# Antibody substitutions against a DUF1330 protein

The target is a bacterial DUF1330 domain-containing protein: MTAHVSVQIRIKDRAKLKEYASQAPATVAAHGGRFIVRGNVTEVLSGNADLDVVAMIEFPDAETARRWYNSAEYQALIPIREQGADMVFALVEMP

The starting antibody Fv, numbered sequentially along each chain, is: VH: QVQLVQSGAEVKKPGSSVKVSCKASGGTFSNWQISWVRQAPGQGLEYLGWIRVYFGRTKYNEKFKGRVTITADKSTSTAYMELSSLRSEDTAVYYCARLIYYGGDDDYRAYWGQGTMVTVSS VL: DVVMTQSPLSLPVTLGQPASISCRSSQSEEDGFIVAEYYWFQQRPGQSPRRLIYKASNRDSGVPDRFSGSGSGTDFTLKISRVEAEDVGVYYCMQDLLGEYTFGQGTKLEIK

Backbone model:
């Protein structure tokens, strides 16, 4: 039913990331998404990961999440996103 | 128990460099972030930078960019901070600390080294 | 750049009375997935600093429950419900924003 996009973030350039972050949430909201989890990584309990921030975005369904990610509005932000951070987006579909 | 033990006090001339060591014990150093903070006499705390030991990633306070270098040696569980082109205003106590980012231990507390006095005078 | 402003800078307190220290960030840096985190440190005379509070309101292990942190947005407060002689020292707030640390100026707590 609902779908979730997890985002794992390793910061490269704070100013570029801030420029991205000032615009990206509006694209999420335009497709009915909302941030349900976000936080600074304080500890890696197991494994070898170099992460700064983890976020989780909830969408009404997986098709909506895909449309958001592939939207012209969001895609236009990817160049500045890549300058600001290394990010991993994973789509999780809920039963 | 976690301990951070720093090298001894240094007296340096302007224009030279200093390298302060910070030896860790009692935990899994390779998983830690080691931060460096200084305190000039009678002044507050000032962040210099940090290293995440496992991958060696560093971040520096832009105020000190080009003058500070932070490294770590996993085999000796030791972090280092080198400050170059020393000036009289660099006279301070330099601390290493495990403050925020750590793992692989059952002890999640923050720890500070004892501090290293660096005096810059002609 | 972010500035962390503490108030008061000097805090004389009668033994056994409450104390309160304010800390204000010059900018809110929360936007989407960007999160600023806030900390409180104590430095007793002649000693290294010690973390008291992490993530605005969580006491570190071994910190007496007379210490509490609160706040949100750009305004944060450290409270001591009953000041004891061992609480003399300088208190610092700190912001962690995207791995950049900014300390407040410090508040010197003294027993009058």
């Amino acid at each position: 039913m609902t779908a979730h996009v997890s985002v794992q973030i390793r910061i490269k350039d704070r100013a570029k990331l801030k420029e991205y972050a000032s615009q990206a949430p509006a694209t999420v909201a335009a497709h009915g998404g909302r941030f349900i989890v976000r936080g600074n990584v304080t500890e890696v309990l197991s494994g070898n990961a170099d992460l700064d921030v983890v976020a989780m975005i909830e969408f009404p369904d997986a098709e909506t999440a895909r449309r958001w990610y592939n939207s012209a509005e969001y895609q236009a932000l990817i160049p500045i996103r890549e300058q600001g951070a290394d990010m991993v987006f994973a789509l999780v579909e809920m039963p | 128990q976690v301990q951070l033990v720093q090298s001894g006090a240094e007296v340096k001339k302007p224009g030279s460099s200093v390298k302060v060591s910070c030896k860790a014990s009692g935990g899994t150093f390779s998983n830690w972030q080691i931060s460096w903070v200084r305190q000039a006499p009678g002044q507050g705390l000032e962040y210099l930078g940090w290293i995440r030991v496992y991958f060696g990633r560093t971040k520096y306070n832009e105020k000190f960019k080009g003058r500070v270098t932070i490294t770590a040696d996993k085999s000796t569980s030791t972090a280092y901070m080198e400050l170059s082109s020393l000036r009289s205003e660099d006279t301070a106590v330099y601390y290493c600390a495990r403050l925020i980012y750590y793992g692989g231990d059952d002890d999640y507390r923050a720890y500070w080294g004892q501090g290293t006095m660096v005096t810059v005078s002609s | 750049d972010v500035v962390m402003t503490q108030s008061p800078l000097s805090l004389p307190v009668t033994l056994g009375q409450p104390a309160s220290i304010s800390c204000r960030s010059s900018q809110s840096e929360e936007d989407g997935f960007i999160v600023a985190e806030y900390y409180w440190f104590q430095q007793r005379p002649g000693q290294s600093p010690r973390r008291l509070i992490y993530k605005a309101s969580n006491r570190d292990s071994g910190v007496p429950d007379r210490f509490s942190g609160s706040g949100s947005g750009t305004d944060f407060t450290l409270k001591i419900s009953r000041v004891e002689a061992e609480d003399v020292g300088v208190y610092y707030c700190m912001q962690d924003l995207l791995g950049e640390y900014t300390f407040g100026q410090g508040t010197k707590l003294e027993i009058k």

All structures and binding effects here come from computational predictions of the interface, not from measurements.

## The CDR3 loops and VH CDR2

Is VL p.Glu100Tyr a predicted gain, loss or neutral change for binding?

Result: Neutral. Glutamate grazes target Arg14 and tyrosine rests against it, but the closer contact brings no clear benefit. The start remains the running best.

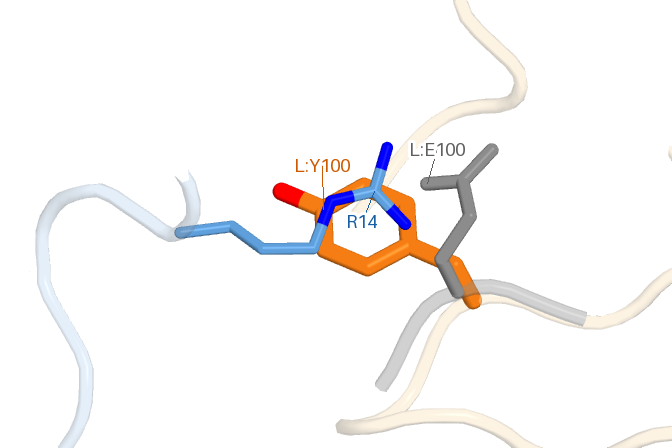
VL p.Glu100Tyr, with the old side chain gray, the new one orange and target Arg14 blue. The close-ups each come from a single predicted structure, whose polar contacts are dashed; some don't hold up in repeat predictions, and the text doesn't count them.

Does VH p.Tyr102Ile gain or lose predicted affinity?

Result: Neither. Tyrosine lies against target Glu43, whereas isoleucine only brushes Thr42 and Glu43. The ring seems dispensable in this design.

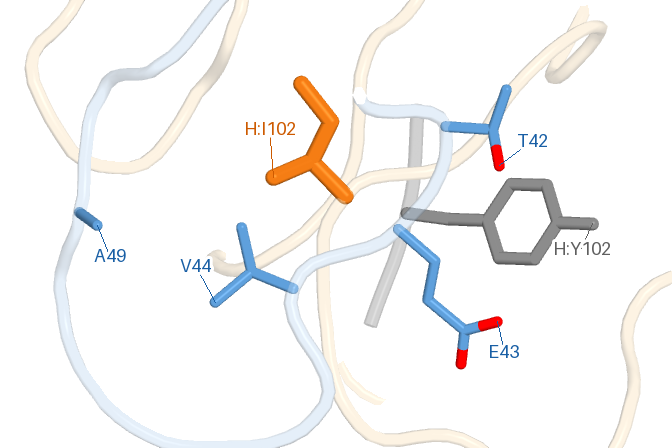
VH p.Tyr102Ile with target Thr42, Glu43, Val44 and Ala49.

If VH p.Arg57Asn is introduced, is binding predicted to drop?

Result: Yes. Arginine forms salt bridges with target Asp50 and Asp52, despite the like charge of nearby Arg10. Asparagine cannot be placed reliably, so the missing positive charge is only a plausible explanation.

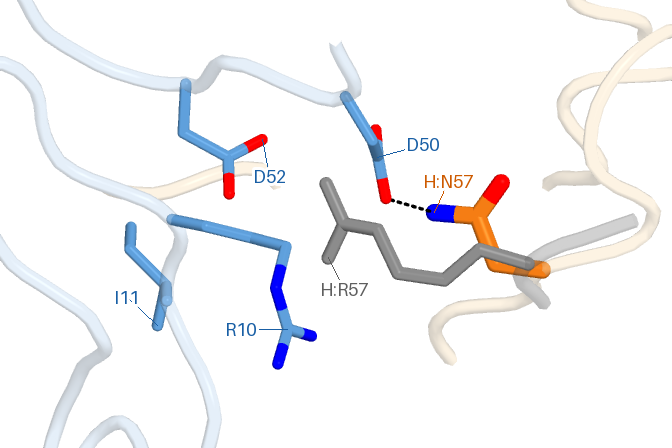
VH p.Arg57Asn with target Arg10, Ile11, Asp50 and Asp52.

Would I regret ordering VL p.Asp96Tyr?

Result: No, predicted binding improves greatly, and this becomes the running best. Both residues merely skim target Asn40, so direct contact does not explain the gain. Elsewhere, VH Gly103 gains a backbone hydrogen bond with target Thr42 and VL Asp31 a salt bridge with target Arg38, while some other contacts disappear.

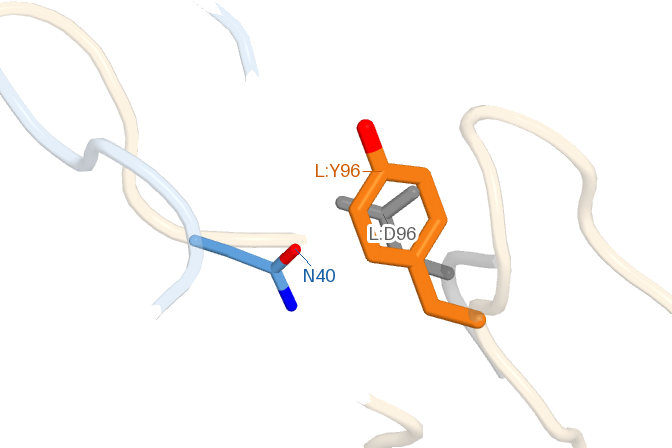
VL p.Asp96Tyr beside target Asn40.

How does VH p.Arg57Leu with VL p.Leu97Tyr stack up against the running best?

Result: Far behind in predicted binding. VL Leu97 hardly reaches target Arg14, and neither new residue has a dependable modelled position. Leucine cannot reproduce the salt bridges of VH Arg57, although either substitution could contribute.

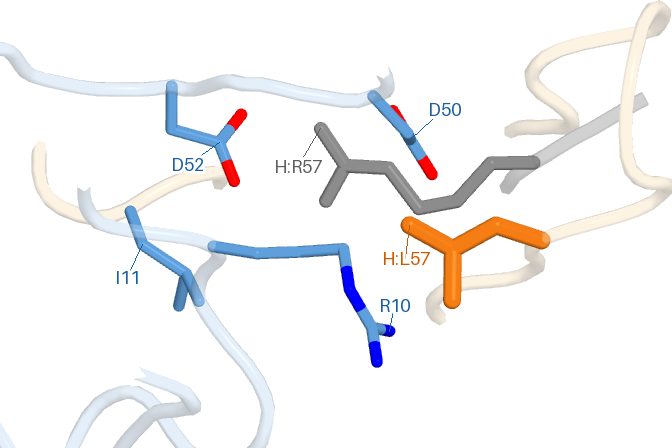
VH p.Arg57Leu with target Arg10, Ile11, Asp50 and Asp52.

Does VH p.Arg57Tyr with VH p.Tyr102Phe count as gain, loss or neutral?

Result: A predicted loss. VH Phe102 keeps the tyrosine's packing on target Val41 and Thr42 and adds Glu43. VH Tyr57 hydrogen-bonds to target Asp52 but gives up the salt bridges, again suggesting that this acidic loop prefers a positive partner.

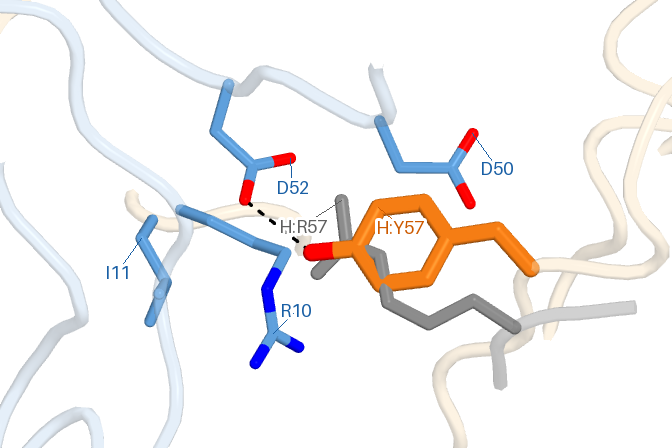
VH p.Arg57Tyr with target Arg10, Ile11, Asp50 and Asp52.

## The VL loops, the target helix and Arg38

Does VH p.Asn31Ser with VL p.Leu98Met gain or lose affinity?

Result: It gains predicted affinity, and both substitutions carry forward. Neither residue at VH 31 holds a steady contact. VL Met98 keeps leucine's packing on target Arg14, Leu17 and Lys18, drops Ile11, and adds a backbone hydrogen bond to Arg14, which VH Lys59 and Tyr60 also now reach. Flexible methionine may suit this helix, but its effect is not isolated.

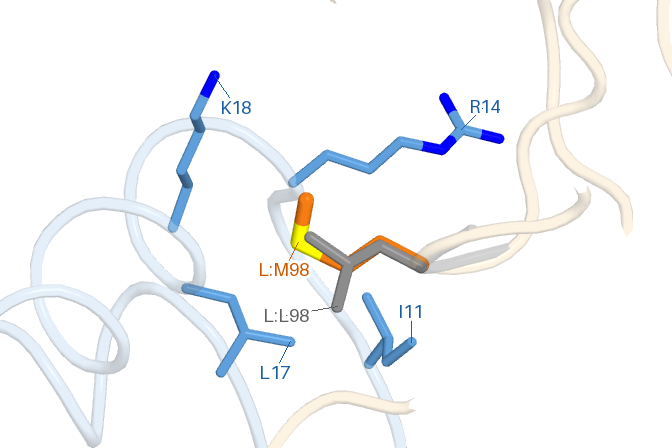
VL p.Leu98Met with target Ile11, Arg14, Leu17 and Lys18.

Suppose VH p.Gly103Ser and VL p.Ile34Gly go in together: is binding predicted to drop?

Result: Yes, sharply. VL Ile34 sits against target Leu17 and Ala21, with its backbone hydrogen-bonded to Arg38; glycine keeps only glancing contacts. VH Ser103 trades a backbone bond with target Thr42 for packing on Val44. The binder shifts, perhaps because it loses these footholds.

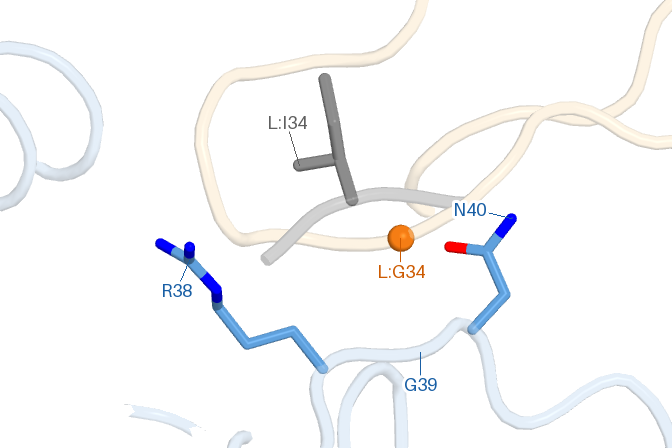
VL p.Ile34Gly with target Arg38, Gly39 and Asn40, the old binder overlaid on the new pose.

Is VL p.Val35Leu an order I would regret?

Result: Probably, as predicted binding worsens. Valine lies along target Arg38, Gly39 and Asn40. Leucine retains the backbone hydrogen bond to Asn40 but packs only against Gly39, suggesting that compact valine fits this stretch better.

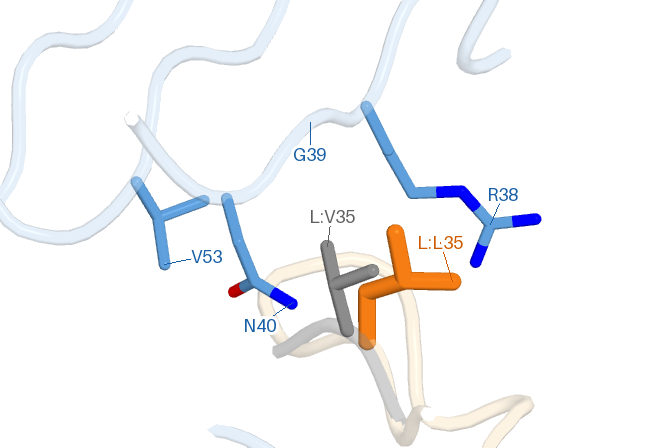
VL p.Val35Leu with target Arg38, Gly39, Asn40 and Val53.

Where does VL p.Gly32Trp with VL p.Glu100Ile stand against the running best?

Result: Far behind, as modelled. Tryptophan turns glycine's faint contacts into packing on target Pro25 and Phe35 and a backbone bond to Arg38. Isoleucine still touches target Arg14 but loses the salt bridge that glutamate makes in the running best, and VH Lys59 and Tyr60 lose Arg14 contacts too. The two effects cannot be separated.

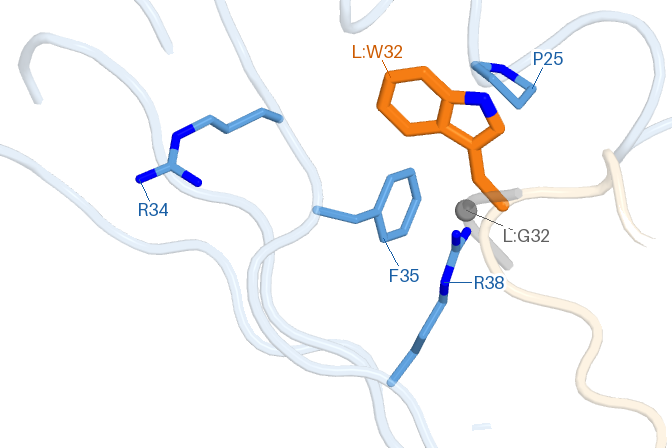
VL p.Gly32Trp with target Pro25, Arg34, Phe35 and Arg38.

Is VL p.Ile34Arg a gain, a loss or neutral?

Result: A predicted loss. Arginine preserves contact with target Ala21 and the backbone bond to Arg38, but loses Leu17. A branched hydrophobic side chain probably suits this helix face better than a long, charged one.

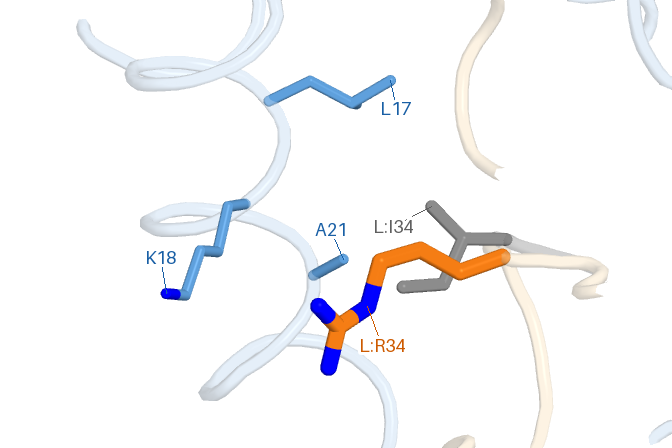
VL p.Ile34Arg with target Leu17, Lys18 and Ala21.

Does affinity rise or fall with VH p.Tyr102Ile plus VL p.Ile34Gln?

Result: Computed affinity falls steeply. VH Ile102 loosens the contact with target Thr42. VL Gln34 gives up target Leu17, Ala21 and Arg38 and just grazes Lys18. Glutamine is the likelier cause, since the VH substitution alone is neutral in the starting design.

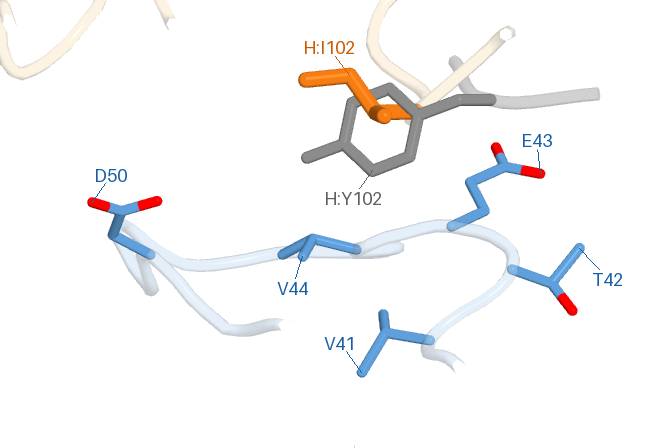
VH p.Tyr102Ile with target Val41, Thr42, Glu43, Val44 and Asp50.

## The target stretch from Asn40 to Asp52

With VH p.Tyr101Gly and VL p.Glu37Asp introduced, is binding predicted to drop?

Result: No, it is predicted to rise, making this mutant the running best. Glycine gives up tyrosine's packing on target Thr42, while the shorter aspartate keeps the hydrogen bond to Asn40 without the packing. VH Ser31 now hydrogen-bonds to target Glu43 and the Val44 backbone. Removing the ring may let that loop settle closer, though neither substitution is tested alone.

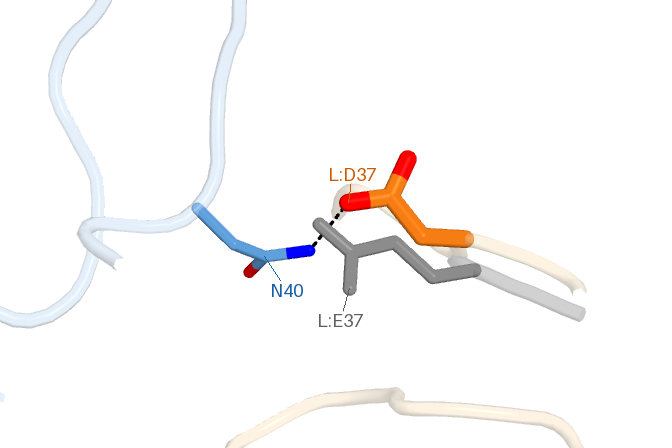
VL p.Glu37Asp beside target Asn40.

Would I regret ordering VH p.Arg52Lys with VH p.Ile100Glu?

Result: Not really; predicted binding is about level, and the running best stays. Lysine keeps the hydrogen bonds to the target Val41 and Leu51 backbones and the Asp52 salt bridge, losing the Asp50 bridge and some packing. Glutamate meets target Thr42 as isoleucine does. The retained contacts may be enough.

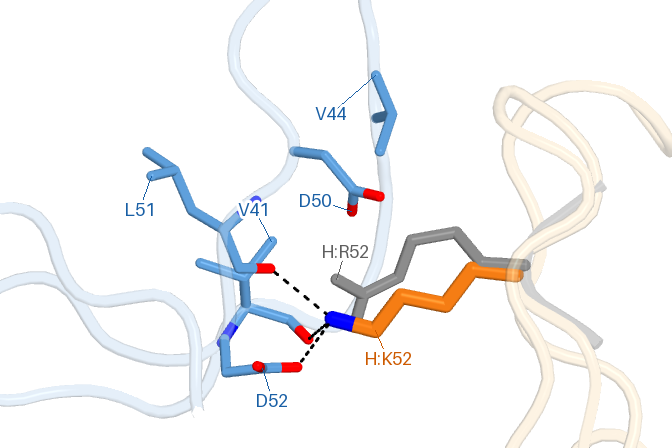
VH p.Arg52Lys with target Val41, Val44, Asp50, Leu51 and Asp52.

## VL CDR1 and the surface around target Phe35

How does VH p.Tyr54Gln with VL p.Phe33Gln compare with the running best?

Result: Far behind in predicted binding. VL Phe33 nestles among target Val7, Tyr20, Ala24, Pro25, Phe35, Ile57 and Phe89, whereas glutamine only brushes Arg38. VH Gln54 exchanges tyrosine's contacts with target Val44, Ser46 and Gly47 for a hydrogen bond to Asn48. The binder shifts, plausibly from losing either ring or both.

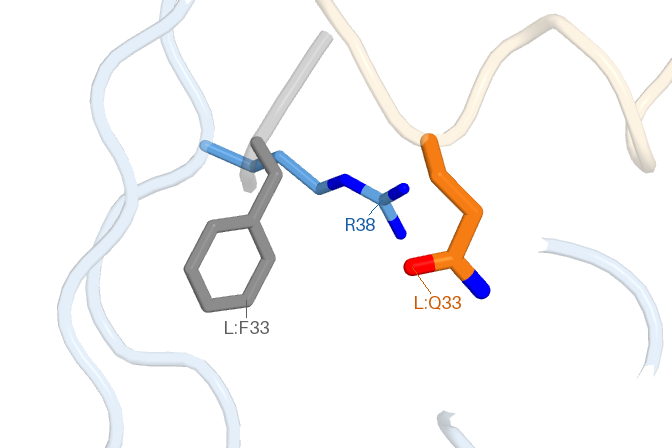
VL p.Phe33Gln with target Arg38, the old binder overlaid on the new pose.

Is VH p.Trp32Asn with VL p.Gly32Trp a gain, a loss or neutral?

Result: A predicted loss. VH Asn32 keeps little of tryptophan's contact with target Glu43. VL Trp32 reaches target Pro25 and Phe35 but lacks glycine's backbone bond to Arg38. The added packing apparently fails to cover these losses.

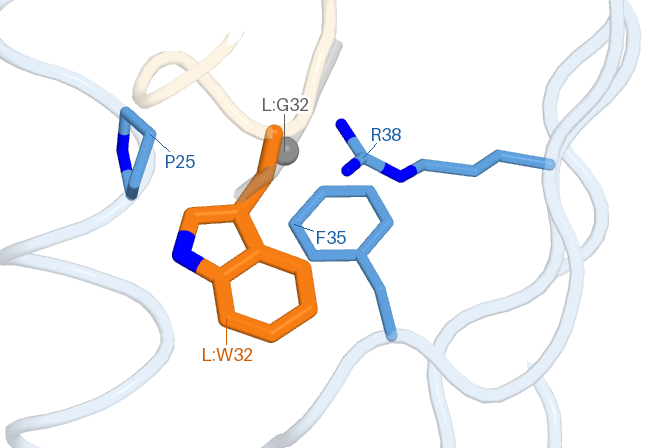
VL p.Gly32Trp with target Pro25, Phe35 and Arg38.

Does VL p.Ile34Ala gain or lose affinity?

Result: It loses a great deal of predicted affinity. Isoleucine here contacts target Lys18 and Ala21 and bonds through its backbone to Arg38. Alanine ends up against target Asn40 and Val53 as the binder moves, and VH Ser31 loses its hold. This single substitution suggests that isoleucine's bulk helps position the whole Fv.

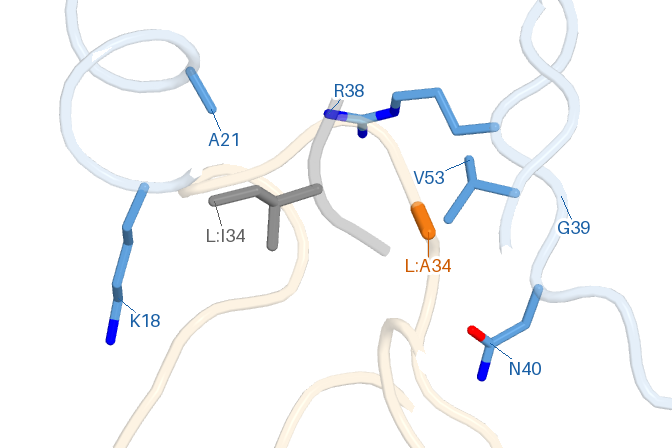
VL p.Ile34Ala with target Lys18, Ala21, Arg38, Asn40 and Val53.

If VL p.Asp31Glu and VL p.Phe33Val are introduced, is binding predicted to drop?

Result: Yes, by a wide margin. Glutamate packs against target Ala21 and Ser22, where aspartate only skims Pro25 and Arg38. Valine reaches just target Ile9 and Phe35, and VL Ile34 loses its backbone bond to target Arg38. Valine is probably too small for the pocket, though glutamate may share the blame.

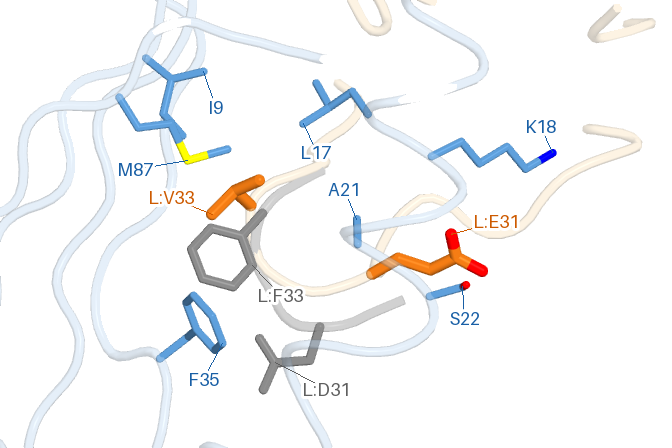
VL p.Phe33Val and VL p.Asp31Glu with target residues including Ile9, Ala21, Ser22 and Phe35.

## What this target wants from a binder

The best design overall carries VH p.Asn31Ser and p.Tyr101Gly with VL p.Glu37Asp, p.Asp96Tyr and p.Leu98Met. Its interface is confidently modelled, and its predicted binding is far better than the start's.

Its sequence is: VH: QVQLVQSGAEVKKPGSSVKVSCKASGGTFSSWQISWVRQAPGQGLEYLGWIRVYFGRTKYNEKFKGRVTITADKSTSTAYMELSSLRSEDTAVYYCARLIGYGGDDDYRAYWGQGTMVTVSS VL: DVVMTQSPLSLPVTLGQPASISCRSSQSEEDGFIVADYYWFQQRPGQSPRRLIYKASNRDSGVPDRFSGSGSGTDFTLKISRVEAEDVGVYYCMQYLMGEYTFGQGTKLEIK

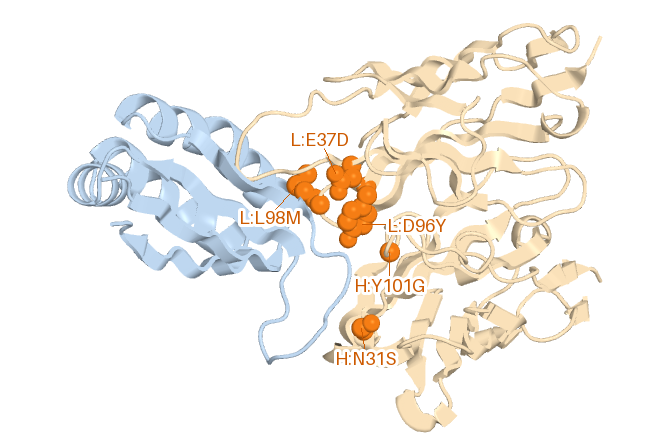
The final complex, with the target pale blue, the binder pale orange and side chains that differ from the start as orange spheres.

The predictions favor a hydrophobic run in VL CDR1: an aromatic ring at VL 33 for the pocket around target Phe35, isoleucine at VL 34 against the helix, and compact valine at VL 35, with backbone hydrogen bonds to target Arg38 and Asn40. They also favor positive charge facing target Asp50 and Asp52, from arginine at VH 57 and arginine or perhaps lysine at VH 52.

Tyrosine is strongly preferred to aspartate at VL 96, where it packs against target Asn40 in the final model. VH Ser31 with VL Met98, and VH Gly101 with VL Asp37, are supported only as pairs.

The models argue against removing the charge at VH 57, lengthening VL 35, or making VL 34 small or polar. On the evidence of paired substitutions, they also discourage tryptophan at VL 32 and giving up the ring at VL 33.